# Design review: a minibinder against a bacterial antirestriction protein

The target is a bacterial antirestriction protein, and the sequence used here may be a single domain of it.

Target sequence: MTNTAIETTINRNLIADQDRLNHVEKLFGIHFPFRLEPVIYDITERMAPTYRGGYWNFYRLNSGGFYMAPEGGQTYQVSCDNYWSGELSADALGIAACLYAYSHLSFGGPEEFARQCARHYHLLREYMCEHSEVEGILGAVD

The site is a helical surface near the target's N-terminus, where exposed hydrophobic side chains lie among polar and charged ones. The binder is a helical miniprotein of 65 residues.

Starting binder: MTREEFEQLVRDFIEKNPKVREAKTQEEYIEFGEKFMKSLPRENYVAVLLSFGSMEGLKLLKLLG

Here is the predicted structure of the unmutated complex.
């Protein structure tokens, strides 16, 4: 009943620059700029020593999920506290950073925000399972 | 928005919310930062995020509080 083609139907769409603030505000309210976004950047800086900032793309998933990733076609050397290391594309790095951020923030406050983080963790994990770099992302986040 | 205008908004907020001066933890500053931003008219809210970002408000709350 619920399993039909879910993996093949999860798509992402780039959120246009003028729509980004309204979109993340609907999902996370004020907690996006004060809690979620800073944690994502902090995790990215810790995982990828060669990351030097830059513009990030925001993506909505047709499942209702959200993630963001650095713009560009470069790859990053990634090293994690779980002893995994490897190469990830900018997109995969963003997915890994967002999964870490959602997981971390799901155990904190405010309570409604933590529940949204738990929900978005699972929605993003569903998308990750169809990603071409799934092995690397799982290595980084497990 | 100019830096001076932004700083004045933060000072005005601190005067109306003197408990900011009692904050000690990062979580307390985040809560005040969120309250500060929610207190702004929409145009100021957007201008602060675009010109300075959310974290600069926390820095000013610590510095000016």
């Amino acid at each position: 009943m619920t399993n039909t083609a879910i993996e093949t139907t999860i798509n992402r769409n780039l959120i246009a620059d003028q729509d980004r603030l309204n979109h993340v505000e609907k999902l996370f309210g004020i907690h996006f700029p004060f809690r979620l976004e800073p944690v994502i950047y902090d995790i990215t800086e810790r995982m990828a020593p060669t990351y030097r900032g830059g513009y990030w793309n925001f993506y909505r998933l047709n499942s209702g999920g959200f993630y963001m990733a650095p713009e560009g076609g470069q790859t990053y050397q990634v090293s994690c506290d779980n002893y995994w290391s490897g190469e990830l594309s900018a997109d995969a790095l963003g997915i890994a950073a967002c999964l870490y951020a959602y997981s971390h923030l799901s155990f904190g406050g405010p309570e409604e925000f933590a529940r949204q983080c738990a929900r978005h963790y699972h929605l993003l994990r569903e998308y990750m399972c169809e990603h071409s770099e799934v092995e690397g992302i799982l290595g980084a986040v497990d | 928005m100019t830096r001076e205008e932004f700083e004045q908004l933060v000072r005005d907020f601190i005067e109306k919310n003197p408990k900011v001066r009692e904050a000690k933890t990062q979580e307390e500053y985040i809560e005040f930062g969120e309250k500060f931003m929610k207190s702004l008219p929409r145009e100021n809210y957007v201008a602060v995020l675009l010109s300075f970002g959310s974290m600069e408000g926390l820095k000013l709350l610590k510095l000016l509080g």

On the target, Ile30, Pro33, Phe34 and Pro38 form a hydrophobic patch, accompanied by His31 and Arg35, with Leu21, Asn22 and Glu25 nearby. The binder's third helix runs across target Ile30, His31, Phe34 and Arg35. Its fourth helix reaches the region around target Glu25, and its fifth covers target Pro33, Phe34 and Pro38. Both chains have an isoleucine at position 30.

All structures and binding effects described here are computed, and none is measured. Each step mutates the parent, meaning the best design so far, and is compared with it.

## Around target Phe34 and its polar borders

Step 1 makes G33D in the third helix, and the variant is far less likely to bind, by the model. Binder Gly33 only grazes target Phe34, and with aspartate there the binder cannot be placed reliably. A likely reason is that the mutation pushes a charged group into a tight space beside an aromatic ring.

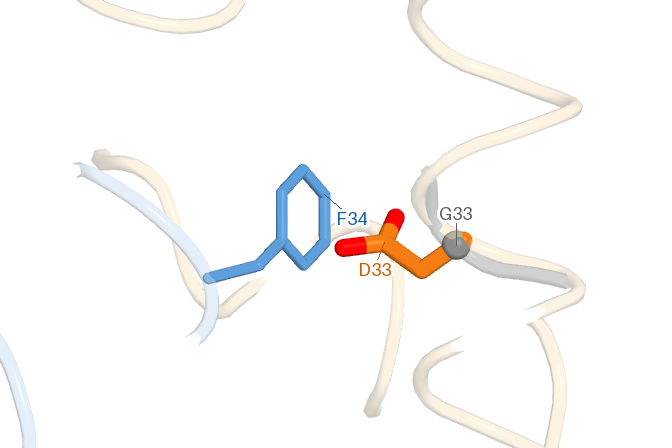
G33D laid onto the parent's pose beside target Phe34, with the old residue in gray, the new one in orange and the target in blue. Only one of the repeated predictions is pictured each time, with dashes for its possible hydrogen bonds; the discussion ignores those that don't recur across predictions.

In step 2, R42H in the fourth helix is expected to hurt badly. Binder Arg42 forms a hydrogen bond to target Asn22 and a salt bridge with target Glu25, while the variant has no dependable binding mode. Histidine is shorter and mostly uncharged, so it probably cannot take over either interaction.

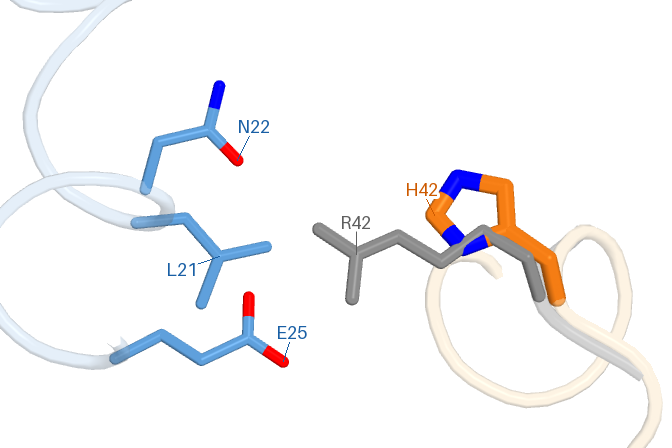
R42H laid onto the parent's pose, with target Leu21, Asn22 and Glu25.

Step 3, G33I, ranks far lower than the parent. The glycine's faint contact with target Phe34 again gives way to an uncertain complex. Since a hydrophobic side chain fares as poorly as a charged one, lack of room is a better explanation than charge alone.

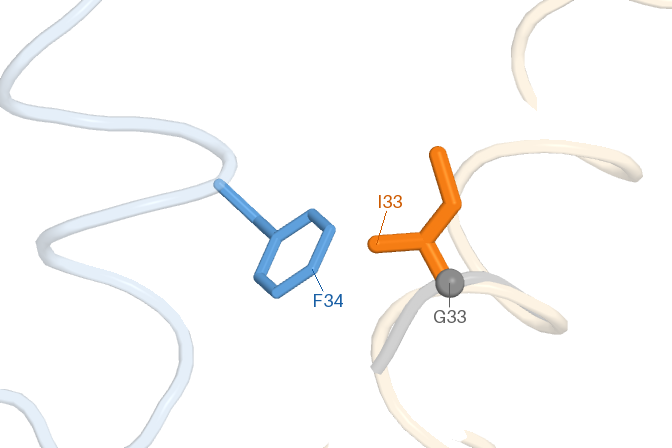
G33I superimposed on the parent's pose, next to target Phe34.

With S54V in step 4, the modelled interface deteriorates sharply. Binder Ser54, in the fifth helix, lies against target Pro33 and Phe34 and hydrogen bonds to the Pro33 backbone. The valine variant finds no convincing placement, which could reflect either the missing hydroxyl or the added bulk.

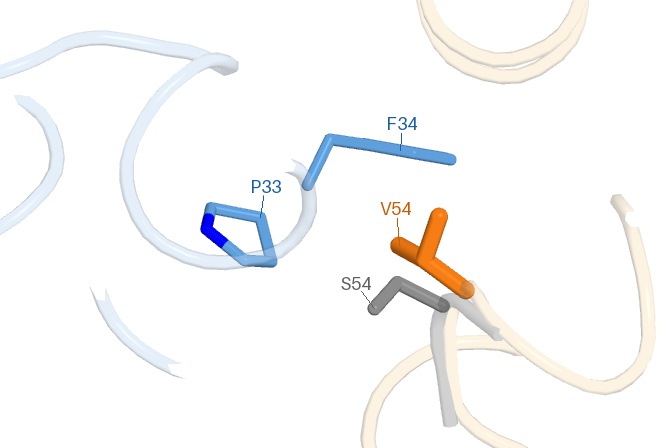
S54V laid onto the parent's pose, with target Pro33 and Phe34.

Step 5 introduces I30H in the binder's third helix and is predicted to be very harmful. Binder Ile30 rests against target Arg35, whereas the histidine variant's position on the target is unresolved. An aliphatic side chain plausibly suits the arginine's hydrocarbon stem better than a polar ring does.

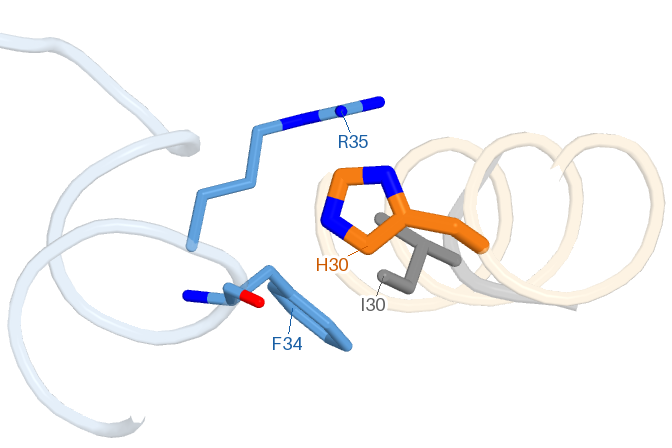
Binder I30H superimposed on the parent's pose, with target Phe34 and Arg35.

## Packing against target Ile30, Pro33, Phe34 and Arg35

K38Y, in step 6, leaves the ranking about where it was. Binder Lys38, in the third helix, leans on target Ile30. Tyrosine keeps that contact and adds a hydrogen bond to the same residue's backbone, but the extra bond brings no evident benefit. The starting design remains the parent.

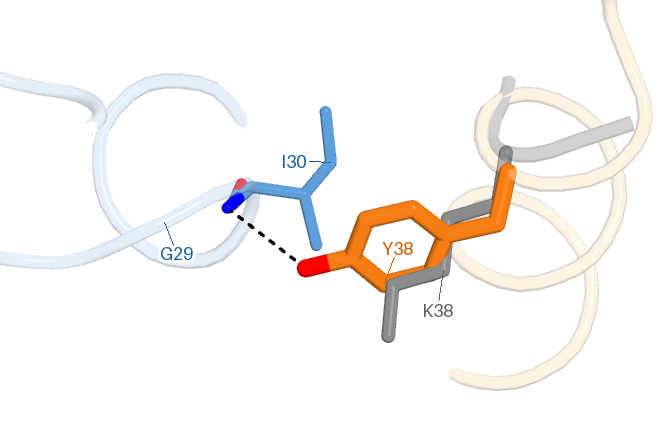
K38Y with target Gly29 and Ile30.

Step 7 makes S54A, and the modelled interface improves greatly. Binder Ala54 still sits against target Pro33 and Phe34, although the serine's hydrogen bond is gone. Taken with the valine result, this suggests a snug, nonpolar spot where a methyl group fits, a branched side chain is too large, and a hydroxyl costs more to bury than its bond repays. S54A is carried forward.

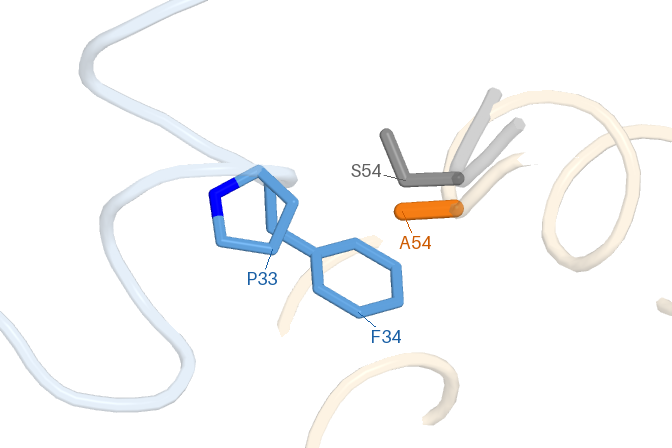
S54A with target Pro33 and Phe34.

In step 8, the binder mutation I30Y ranks far below the new parent. The isoleucine's packing against target Arg35 has no reliable counterpart, because the variant's placement is uncertain. Both rings tried here fare poorly, so the position may need a compact aliphatic shape.

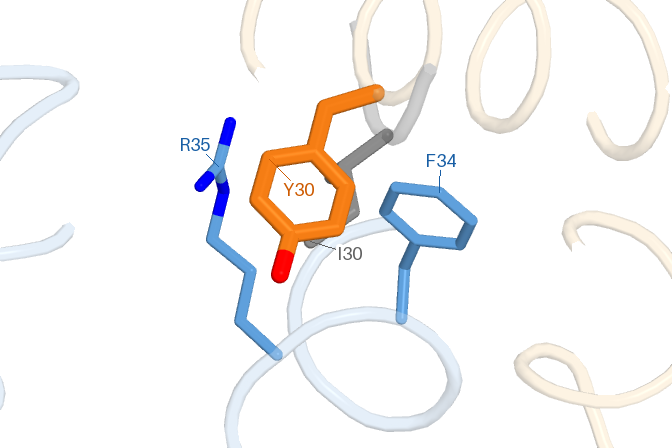
Binder I30Y with target Phe34 and Arg35.

Step 9, K38L, is expected to help. Leucine contacts target Ile30 just as lysine does, so the partner is unchanged. The gain plausibly comes from matching that isoleucine with a fully aliphatic side chain, which neither lysine nor tyrosine offers. K38L joins S54A in the parent.

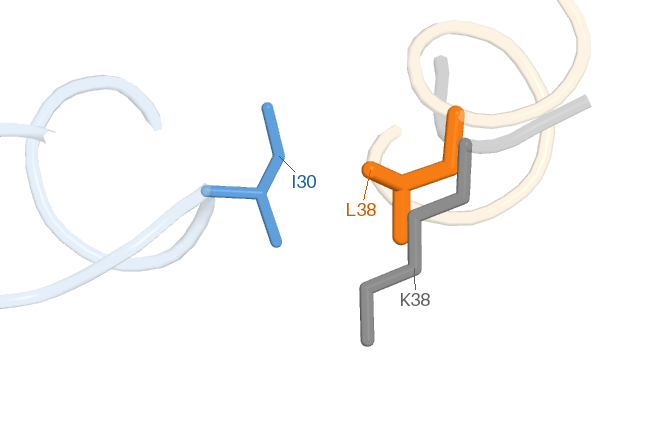
K38L beside target Ile30.

M37I, in step 10, makes the design much less likely to bind, by the model. Binder Met37, in the third helix, spans target Ile30 and Phe34, and isoleucine touches both as well, so the contacts do not explain the drop. One possibility is that flexible methionine follows this surface more closely than a side chain branched near the backbone.

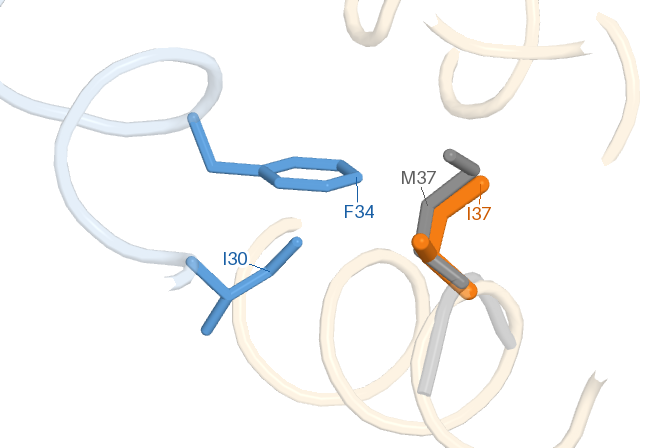
M37I with target Ile30 and Phe34.

Step 11 combines E31R/G57V, and the pair ranks higher. Binder position 31, in the third helix, only brushes target Arg35 as either glutamate or arginine. In the fifth helix, Gly57 has no lasting contact, whereas Val57 lies against target Phe34. That added packing is an attractive explanation, but neither mutation is tested alone and the credit cannot be assigned. Both are carried forward.

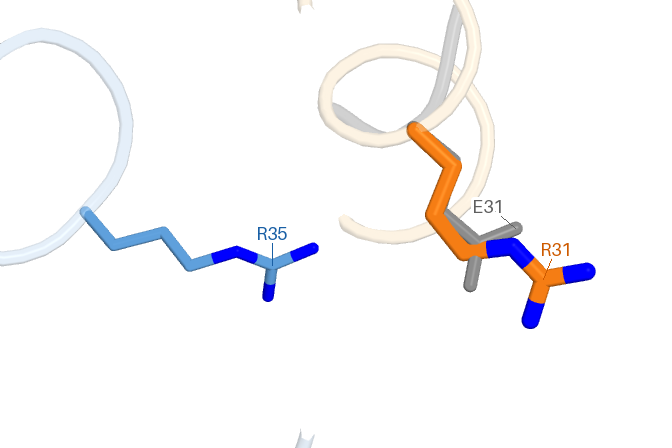
The E31R mutation beside target Arg35.

Step 12 pairs M37E/Y45I and is predicted to be strongly harmful. Binder Glu37 still touches target Ile30 and Phe34, but it brings a charge to that hydrophobic surface. In this parent, Tyr45 of the fourth helix hydrogen bonds to target Glu25 and lies against target Glu25 and Ile30, while Ile45 makes no sustained contact. Either mutation, or both, could account for the loss.

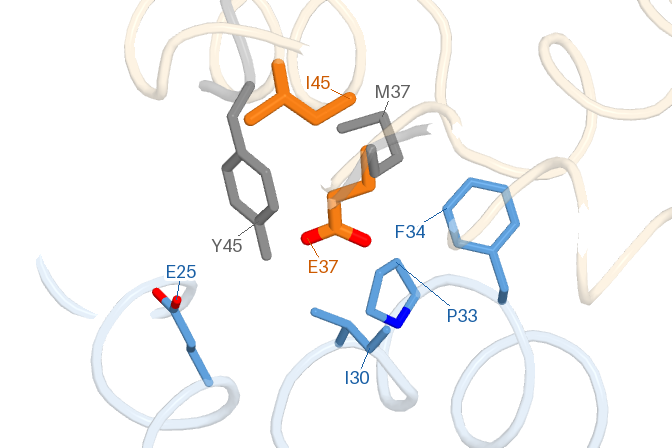
M37E/Y45I with target Glu25, Ile30, Pro33 and Phe34.

With the binder mutations I30Q/G33I in step 13, the modelled interface deteriorates severely. The parent's residues meet target Arg35 and, lightly, Phe34, but the variant yields no trustworthy complex. G33I ranks far lower on its own in step 3 and may be enough to explain this, so little can be concluded about glutamine.

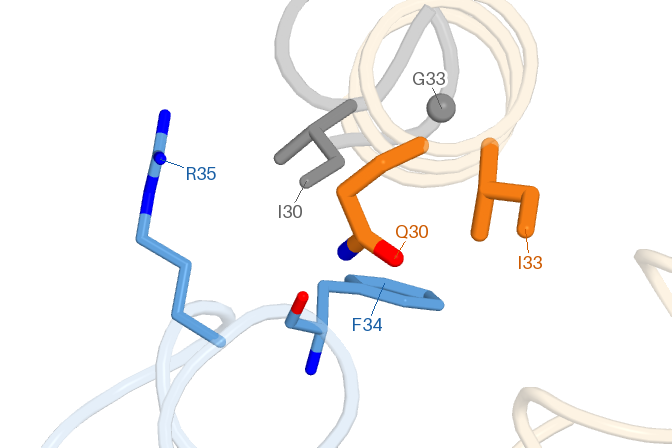
Binder I30Q/G33I with target Phe34 and Arg35.

## The polar contacts at target Glu25 and Arg35

Step 14, R42F, ranks lower than the parent. Phenylalanine gives up the arginine's bonds to target Asn22 and Glu25 and finds no stable partner of its own. Binder Tyr45 also loses its hydrogen bond and packing with target Glu25. Together with the histidine result, this suggests that a long, positive side chain is needed to organize this edge of the site.

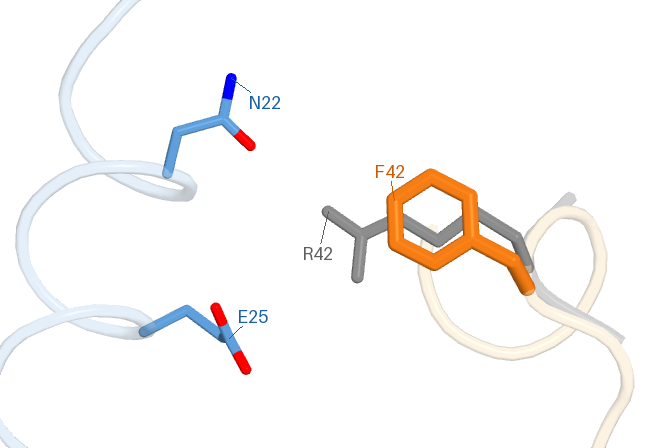
R42F with target Asn22 and Glu25.

In step 15, E34Y in the third helix is expected to hurt. Binder Glu34 lies across target Ile30, His31 and Phe34, hydrogen bonds to His31 and forms a salt bridge with Arg35. Tyrosine keeps the packing and the His31 bond, but offers Arg35 only a hydrogen bond. Elsewhere, binder Met55 gains contact with target Phe34, and binder Tyr45 loses its packing against target Glu25 and Ile30. The missing charge pair is a likely cause, though these shifts may contribute.

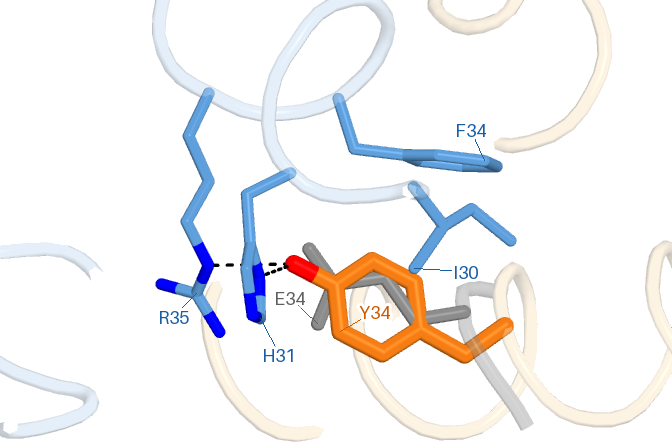
E34Y with target Ile30, His31, Phe34 and Arg35.

E34L follows in step 16 and is far less likely to bind than the parent, by the model. Leucine retains contact with target Ile30 and Phe34 but no longer engages His31 or Arg35. The order of glutamate, then tyrosine, then leucine tracks the progressive loss of polar interactions, implying that packing alone is not enough here.

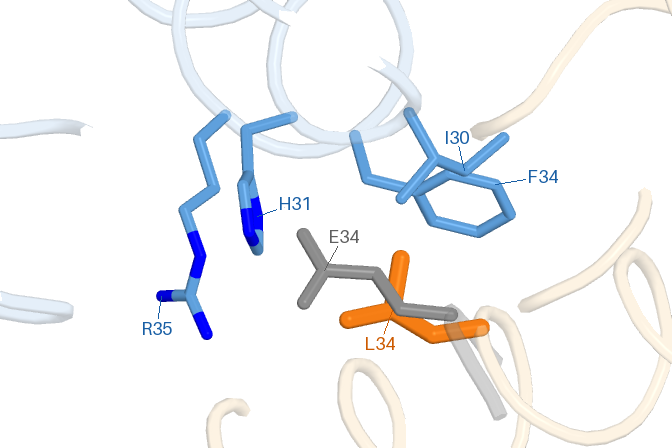
E34L with target Ile30, His31, Phe34 and Arg35.

## Side-chain shape over target Ile30 and Phe34

Step 17 makes L38M, which is predicted to be harmless but no real gain. Methionine covers target Ile30 as leucine does, consistent with a position that prefers a nonpolar, nonaromatic side chain without demanding one shape. The parent keeps Leu38.

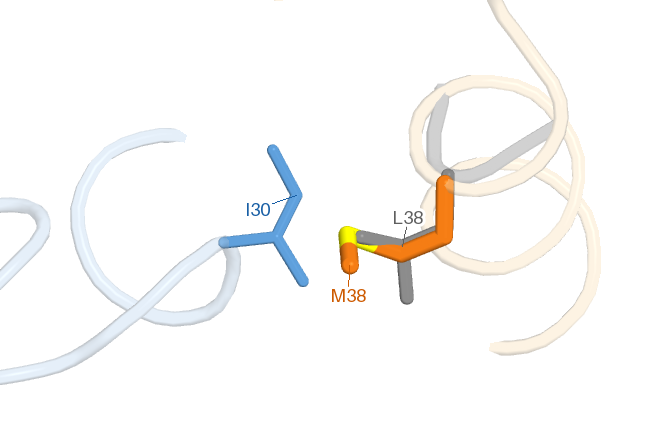
L38M beside target Ile30.

In step 18, M37Y ranks far lower. Tyrosine still touches target Ile30 and Phe34, but binder Arg42 loses its hydrogen bond to target Asn22, and binder Met55 comes away from target Pro38. These losses on other helices suggest that the bulky ring shifts how the whole binder sits.

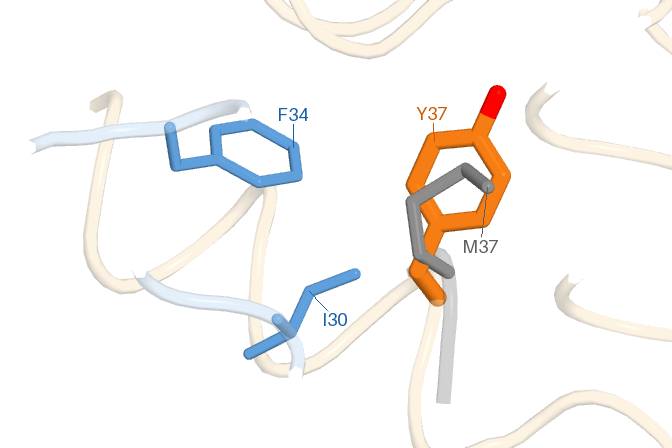
M37Y with target Ile30 and Phe34.

Step 19, V57I, ranks about level with the parent. Both side chains rest on target Phe34, and the extra carbon appears neither to crowd the ring nor to add useful packing. The parent keeps Val57.

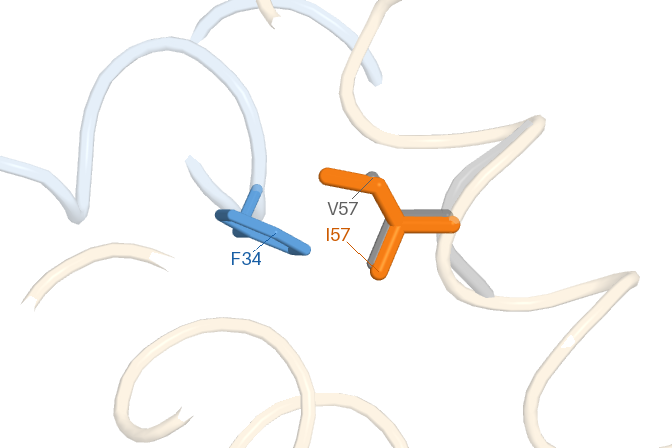
V57I beside target Phe34.

## The interface as a whole

The best design is the one made in step 11. It carries E31R/K38L/S54A/G57V, ranks far higher than the start, and has a confidently predicted interface.

Final binder: MTREEFEQLVRDFIEKNPKVREAKTQEEYIRFGEKFMLSLPRENYVAVLLSFGAMEVLKLLKLLG

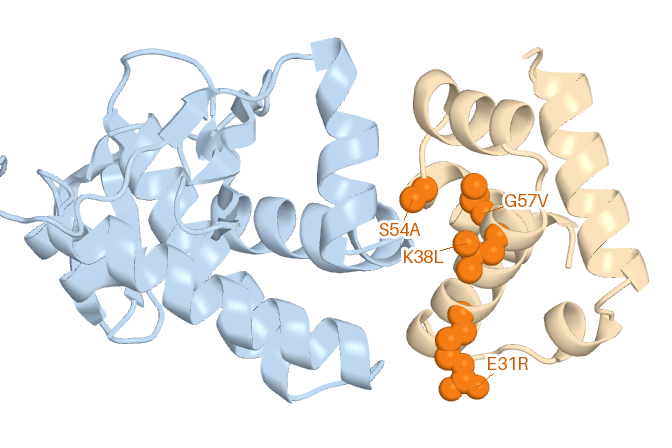
The whole final complex, with the target in pale blue, the binder in pale orange and the side chains that differ from the start as orange spheres.

The predictions favor a binder that covers target Ile30, Pro33 and Phe34 with closely fitted nonpolar side chains. That means methionine at binder position 37, alanine at 54, and leucine or methionine at 38. Valine and isoleucine serve about equally at 57, although the gain from filling that position is not separated from E31R. Binder Val46, Leu49, Met55 and Leu58 extend the packing to target Leu21, Pro33, Pro38 and Phe34 respectively, but their preferences are untested.

Around this patch, the predictions favor complementary charges: binder Glu34 facing target His31 and Arg35, and binder Arg42 facing target Asn22 and Glu25. They also favor keeping binder Ile30 against target Arg35. Binder Glu27 forms a further salt bridge with that arginine, and binder Tyr45 links target Glu25 and Ile30, though neither is varied alone.

The changes to avoid, by the model, are added bulk at binder Gly33, valine at 54, rings at 30, branched or aromatic replacements for Met37, and loss of the charge at 34 or 42. On the hydrophobic patch, a side chain of suitable size and shape appears to matter more than an additional hydrogen bond.